User: The target is the curli assembly protein CsgC from Aurantimonadaceae, and the site is a patch of strands and adjoining loops.

Target sequence: MRAAGRHSALLAAGIMLVTGGASRAAEPGAIAAIVVEPTDDGVRMTGRAVALSVLSVDAKMTIERSGSGGRTSTSQGGRFTLEKGESADVATVGLSMAAGDALSVELVLSVDGRTIARSVVETAP

Starting nanobody: QVQLVESGGGLVQAGGSLRLSCAASGSISGALKVGWYRQAPGKQRELVAAILLGGIIVYADSVKGRFTLSRDNAKNTVYLQMNSLKPEDTAVYYCNVMSDGNYWGQGTQVTVSS

Here is the predicted structure of the unmutated complex.
């Protein structure tokens, strides 16, 4: 850890952590976070899991778009075995939207089919 | 549909200051990104500064310490205070709001003479 005040300006990449307003279950085994950072003409969203105990989670990040061209839905994810305190980036999407497109990005973490954490980012007017 | 109107650009000598304003026709408080990009002749448009959902503000390395981004959600307006201007800051500056779509203003010219 270096002296505060130097810096990280070089590495302060404009990464921002956004946690959606989803409620967490009591004693969840993980935290679901959606990290947003700017790109050349849009944003990049990264789904991140943070383990609160040793566990294997199934992660699924779903991106839904709707607009004049119709509705699309895609998802990314996989299974991740994490130690307590470990985090993993479980999905990444870059977004450069046309005007008028609605967007919903949801990250769900589950164990044996049971949701243990959820985070959502939606566009708003 | 969100319309964006920039103002505050102009000609200024090196070392001077300008304040850019961008008034939005709708709410910006829930946007994924609100900020400014710039494009110099012959170059790709680049990020200058942005407020991201959650309130974190990011700046391009070339402007850190000199430019300050802020917003007034009640007025749906975002501001870029540009101090210690250099000739390399000369560009068209574009307001950008990414919310229910990705909206851009028409741009305002900033010219910094040596």
């Amino acid at each position: 850890m270096r002296a505060a005040g130097r810096h990280s300006a070089l590495l302060a990449a404009g990464i921002m952590l956004v946690t959606g307003g989803a409620s967490r279950a009591a004693e969840p085994g993980a935290i679901a976070a959606i990290v947003v950072e700017p790109t050349d003409d849009g944003v990049r969203m990264t789904g991140r899991a943070v383990a609160l105990s040793v566990l294997s989670v199934d992660a699924k990040m779903t991106i839904e778009r709707s607009g004049s061209g119709g509705r699309t839905s895609t998802s990314q994810g996989g299974r991740f075995t994490l130690e307590k305190g470990e985090s993993a980036d479980v999905a990444t999407v870059g977004l450069s939207m046309a005007a008028g497109d609605a967007l919903s990005v949801e990250l769900v973490l589950s164990v044996d089919g049971r949701t243990i954490a959820r985070s959502v980012v939606e566009t708003a007017p | 549909q969100v319309q964006l109107v920039e103002s505050g650009g102009g000609l200024v000598q090196a070392g001077g200051s300008l304040r850019l304003s961008c008034a939005a026709s709708g709410s910006i408080s829930g946007a994924l990104k609100v900020g400014w990009y710039r494009q110099a002749p012959g170059k790709q448009r680049e990020l200058v500064a942005a407020i991201l959902l959650g309130g974190i503000i990011v700046y391009a390395d070339s402007v850190k310490g000199r430019f300050t981004l802020s917003r007034d959600n009640a007025k749906n307006t975002v501001y870029l205070q540009m101090n210690s201007l250099k000739p390399e800051d000369t560009a068209v500056y574009y307001c950008n709001v990414m919310s229910d779509g990705n909206y851009w203003g028409q741009g305002t010219q900033v010219t910094v003479s040596s």

How do they meet?

Reply: Binder L47, L52 and V58 gather around target P38, while binder K33, Y37 and N102 hydrogen-bond to the backbone of the loop just beyond it. All structures and outcomes here are computed, with no experimental confirmation.

User: True or false: replacing binder L with V at position 32 would outperform the start.

Reply: True, it is predicted to bind better and becomes the current lead. L32 rests against target M45 and T123, whereas V32 only grazes target V43, L103 and T123. Binder L53 gains target M45 and V121, and binder S29 bonds to the target's P125 backbone, so the shorter side chain may let neighbours settle closer.

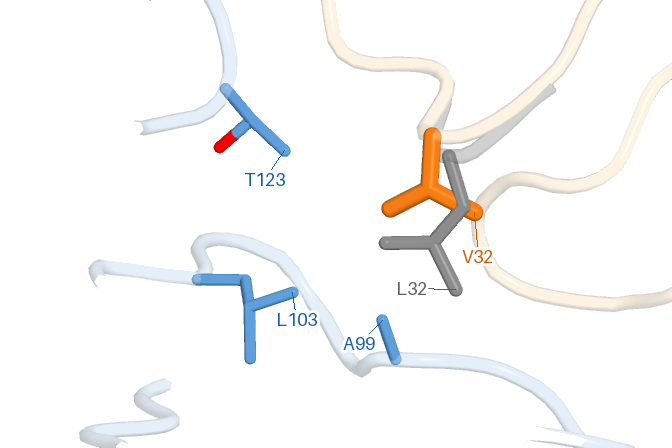
L to V at position 32, old side chain gray and new orange, with target A99, L103 and T123 in blue. Throughout, dashed lines are the polar contacts of just the one model drawn; the discussion ignores those that don't recur across predictions.

User: In the model, does L to I at position 52 tighten or loosen the complex?

Reply: It loosens it greatly, so L52 stays. Leucine lies against target V36, E37 and P38, but the isoleucine candidate has no reliable placement. Branching nearer the backbone may fit this strand poorly.

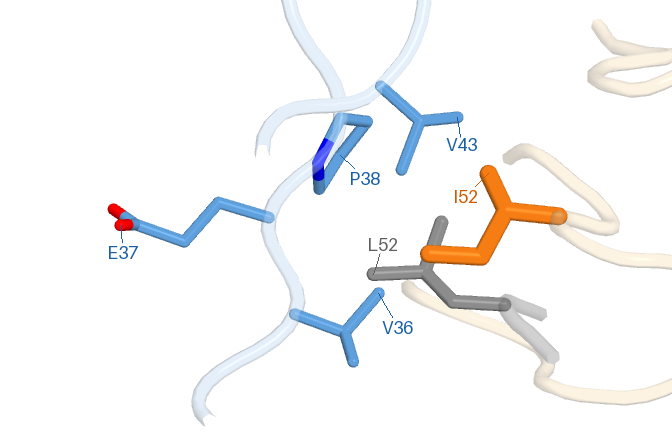
L to I at position 52, beside target V36, E37 and P38.

User: Does K to I at position 33 give the target a stronger partner than the current lead?

Reply: No, a far weaker one is predicted. K33 contacts target G42 and V43 and hydrogen-bonds to the backbone of T39 and G42. Isoleucine's side chain cannot make such bonds, which may be why no convincing complex emerges.

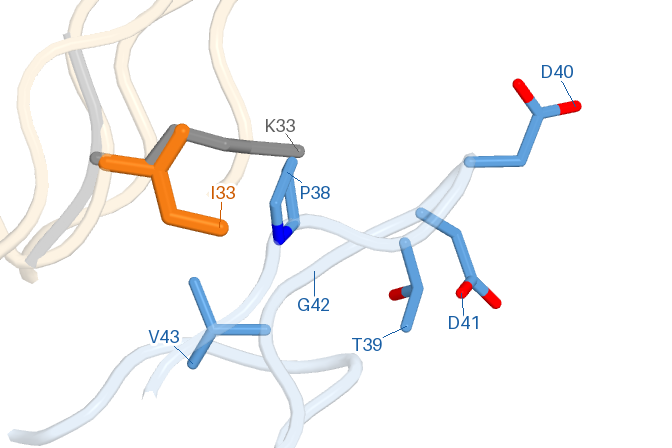
K to I at position 33, overlaid near target P38 through V43.

User: My budget covers only improved binders. Does L to Y at position 52 with G to L at position 101 qualify?

Reply: It doesn't; predicted binding drops sharply. In the current lead, L52 covers target V36 through P38 and G101 brushes target A98. Either larger residue could crowd the interface, but the candidate's placement is too uncertain to tell.

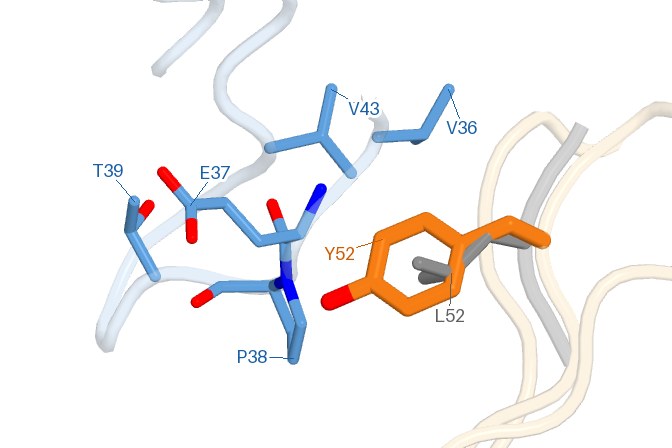
L to Y at position 52, overlaid near target V36 through T39.

User: True or false: V to A at position 58 with S to R at position 99 would beat the current lead.

Reply: True, predicted binding improves, and both replacements carry forward. A58 keeps valine's contact with target P38 and adds G14. R99 keeps serine's backbone bond to target A99, adds one to G100, and forms a salt bridge with target D101. Arginine plausibly suits this acidic spot, though either replacement could supply the gain.

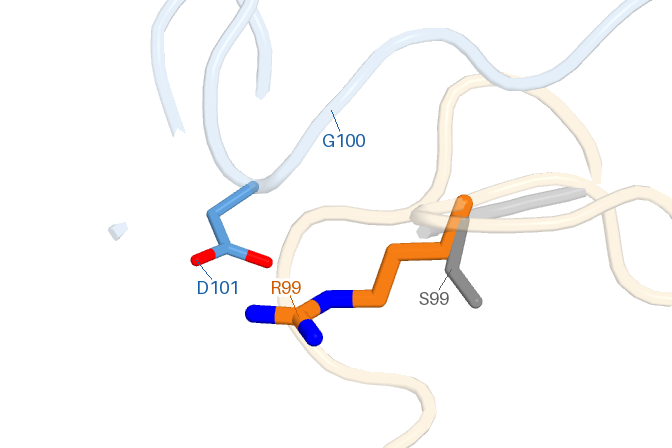
S to R at position 99, beside target G100 and D101.

User: Does A to D at position 58 with R to T at position 99 tighten or loosen the modelled complex?

Reply: It loosens it severely, leaving no dependable pose. Aspartate would put a charge where A58 meets target G14 and P38, and threonine cannot reproduce arginine's salt bridge to target D101. Either could be costly.

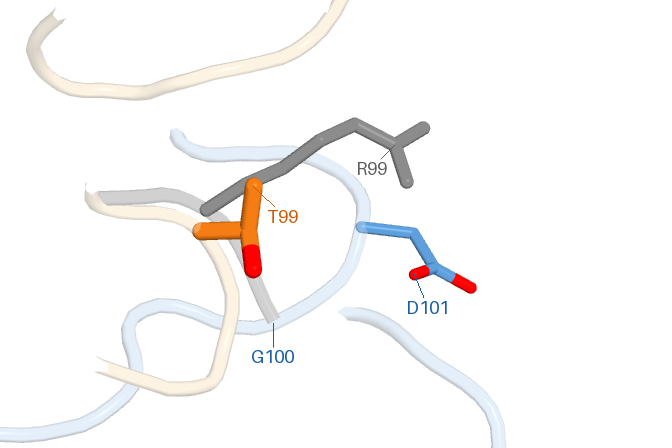
R to T at position 99, overlaid near target G100 and D101.

User: Would L to I at position 53 with A to S at position 58 make a stronger partner?

Reply: No, a much weaker one is expected. L53 sits against target V36, M45, V121 and T123, and A58 against target G14 and P38. Altered branching or an added hydroxyl may disturb these largely nonpolar contacts, but there is no trustworthy structure to show it.

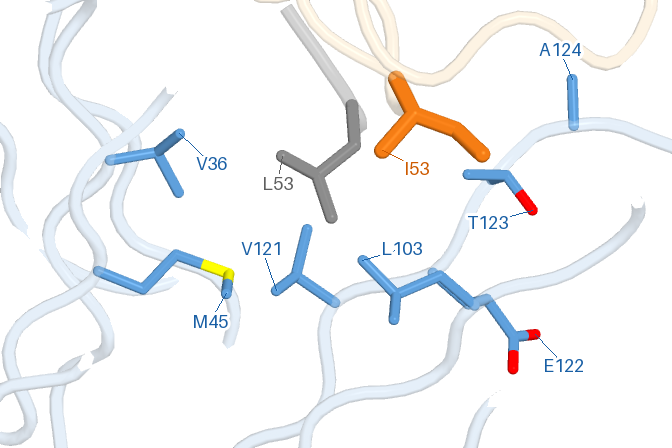
L to I at position 53, overlaid near target V36, M45, V121 and T123.

User: Does L to F at position 52 with G to L at position 54 earn a place in my budget?

Reply: It doesn't; computed binding falls steeply. L52 fits against target V36 through P38, while G54 skims target V121 and E122. The candidate cannot be placed reliably, perhaps because one or both spots lack room for more bulk.

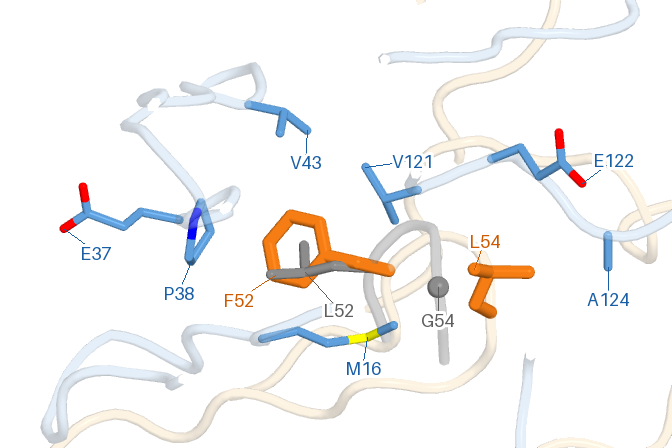
L to F at position 52 and G to L at position 54, overlaid near target E37, P38, V121 and E122.

User: True or false: D to N at position 100 with Y to T at position 103 would outperform the current lead.

Reply: True, it is predicted to, and it becomes the current lead. Binder D100 touches target G100 but sits near the equally negative target D101. Neutral N100 keeps that touch and hydrogen-bonds to D101, while binder R99 trades its salt bridge for a bond to that residue's backbone. Position 103 has no lasting contact before or after, so relief of repulsion is the likelier explanation, though it is not isolated.

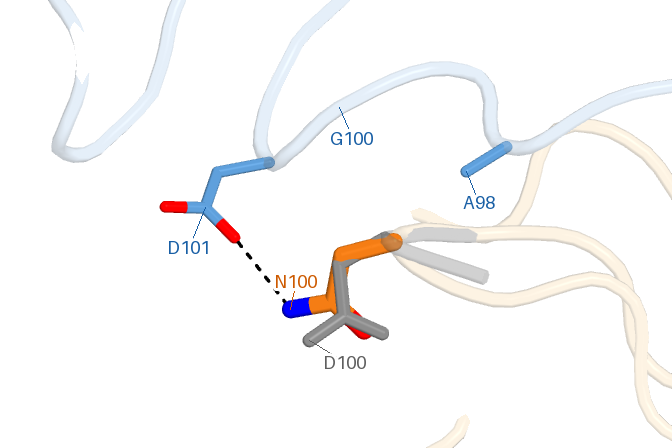
D to N at position 100, beside target A98, G100 and D101.

User: In the model, is the complex tighter or looser with G to V at position 30 and G to D at position 54?

Reply: Far looser, with no credible arrangement. In the current lead, G30 lightly touches target D101, T123 and A124, and G54 shares a backbone hydrogen bond with target E122. Side chains could obstruct these approaches, and aspartate might repel E122.

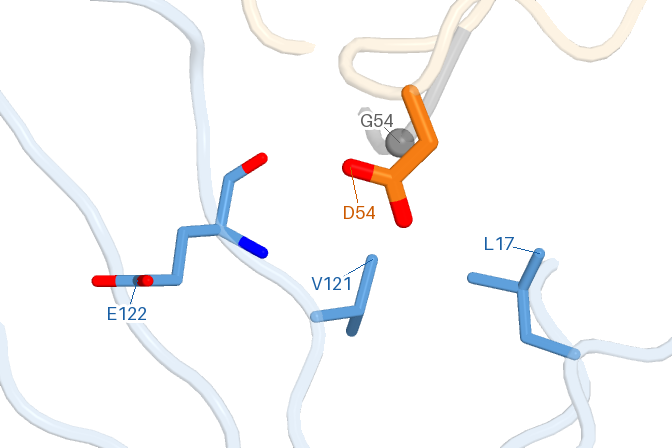
G to D at position 54, overlaid near target L17, V121 and E122.

User: Does the target get a stronger partner from I to T at position 56 with A to S at position 58?

Reply: No, a far weaker one, by prediction. I56 lies on target I15 and L17, and A58 on target I15 and P38. Both replacements bring hydroxyls to a hydrophobic patch, which may explain why the model finds no clear fit.

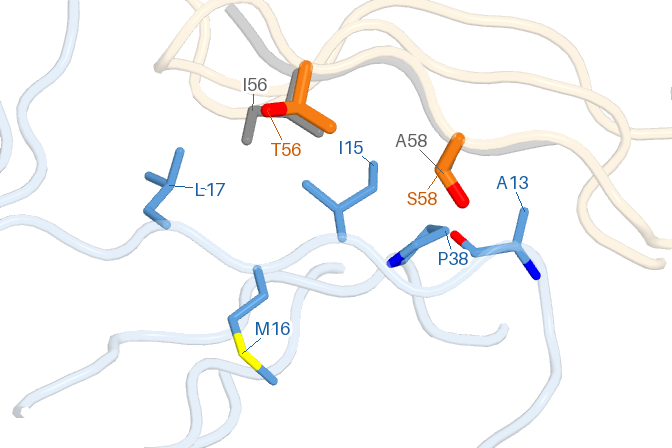
I to T at position 56 and A to S at position 58, overlaid near target I15, L17 and P38.

User: Does A to L at position 31 with R to H at position 99 qualify for my budget?

Reply: It doesn't; predicted binding goes down. Position 31 only grazes target T123 either way. H99 makes a backbone bond to target A98 in place of arginine's bonds to A99, G100 and D101, and binder S29 loses target P125. A poorer hold on these loops may be responsible.

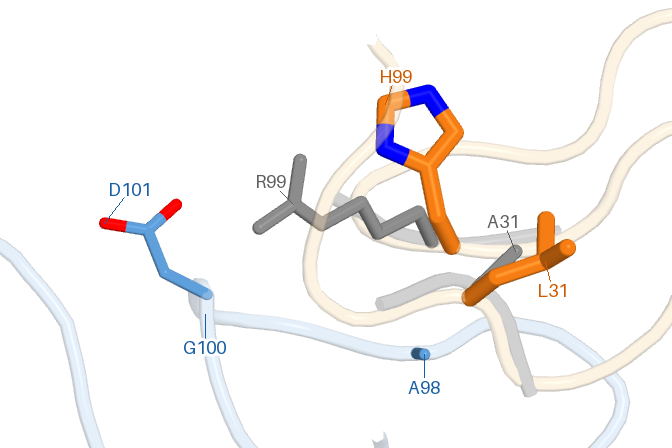
A to L at position 31 and R to H at position 99, with target A98, G100 and D101.

User: True or false: V to S at position 32 with L to I at position 53 would bind better than the current lead.

Reply: False, it is predicted to do far worse. V32 nestles against target A99 and L103, which S32 merely brushes. I53 keeps leucine's contacts and adds target M45, L103 and E122, yet binder I56 loses target I15 and L17. Wider contact at one position apparently does not offset losses elsewhere.

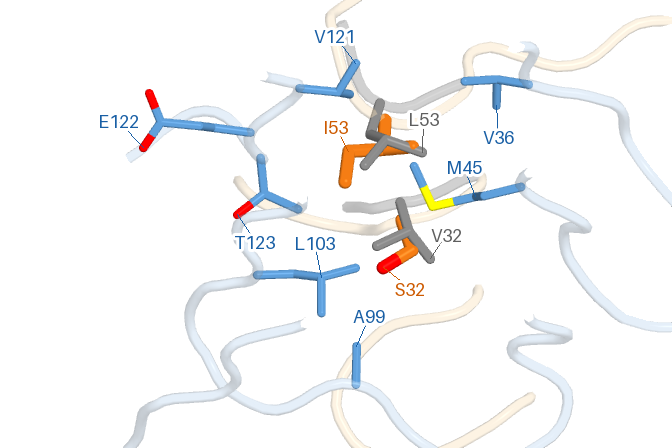
V to S at position 32 and L to I at position 53, with target M45, A99, L103 and V121.

User: Does V to F at position 32 with I to P at position 56 tighten or loosen the computed complex?

Reply: It loosens it greatly. F32 leaves target A99 for a broader patch including V43, M45 and M97, while P56 meets target G14 instead of I15 and L17. The binder shifts, losing bonds to the target's A99 and P125 backbone. The ring's bulk or proline's rigidity could drive that movement.

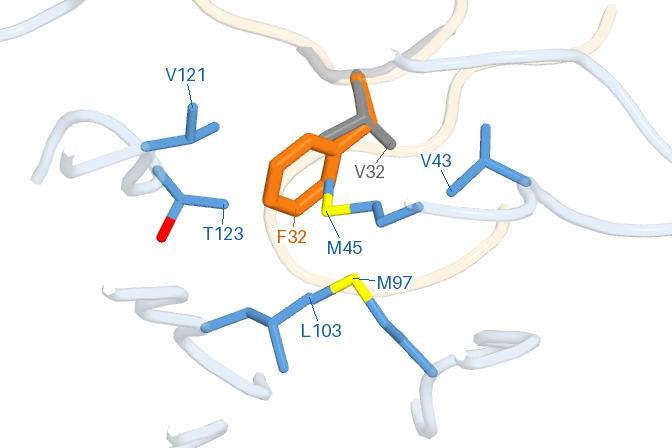
V to F at position 32, among target V43, M45, M97 and L103.

User: Is the candidate with G to A at position 101 and N to L at position 102 a stronger partner?

Reply: No, a weaker one is predicted. A101 loses glycine's faint contact with target A98. N102 hydrogen-bonds to the backbone of target D41 and S96, whereas L102 simply leans on D41, suggesting that this spot favors a polar side chain.

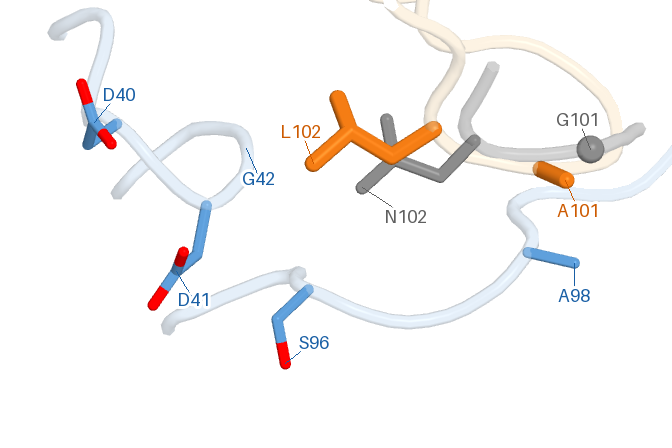
G to A at position 101 and N to L at position 102, beside target D41, S96 and A98.

User: Is G to N at position 54 with I to R at position 56 worth budgeting for?

Reply: It isn't; expected binding is far lower, and the pose is unresolved. Asparagine might disturb G54's backbone pairing with target E122, while arginine would bring charge to where I56 meets target I15 and L17.

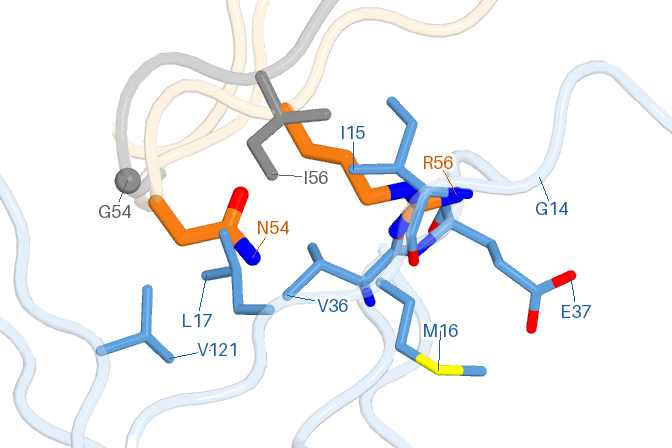
G to N at position 54 and I to R at position 56, overlaid near target I15, L17 and V121.

User: Which design comes out best overall?

Reply: The one carrying V32, A58, R99, N100 and T103. It is predicted to bind far better than the start, with moderate confidence in its interface.

Its sequence: QVQLVESGGGLVQAGGSLRLSCAASGSISGAVKVGWYRQAPGKQRELVAAILLGGIIAYADSVKGRFTLSRDNAKNTVYLQMNSLKPEDTAVYYCNVMRNGNTWGQGTQVTVSS

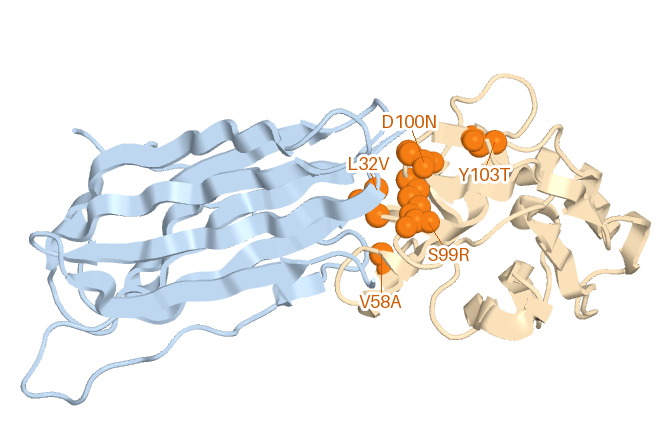
The final complex, target pale blue and binder pale orange, with side chains that differ from the start as orange spheres.

User: What does this target want from a binder?

Reply: The predictions favor closely fitted aliphatic side chains: binder L52 on target V36 through P38, L53 on target V36, V121 and T123, I56 on target I15 and L17, and compact V32 and A58. Around these, they favor hydrogen bonds to the target's backbone from binder S29, K33, Y37, G54, R99 and N102, with neutral N100 beside target D101.

They disfavor isoleucine at binder positions 33 and 52. Less certainly, because these replacements come in pairs, they argue against aromatics at 32 or 52, isoleucine at 53, polar residues at 32, 56 or 58, giving up R99 or N102, and adding side chains to the glycines at 30, 54 and 101.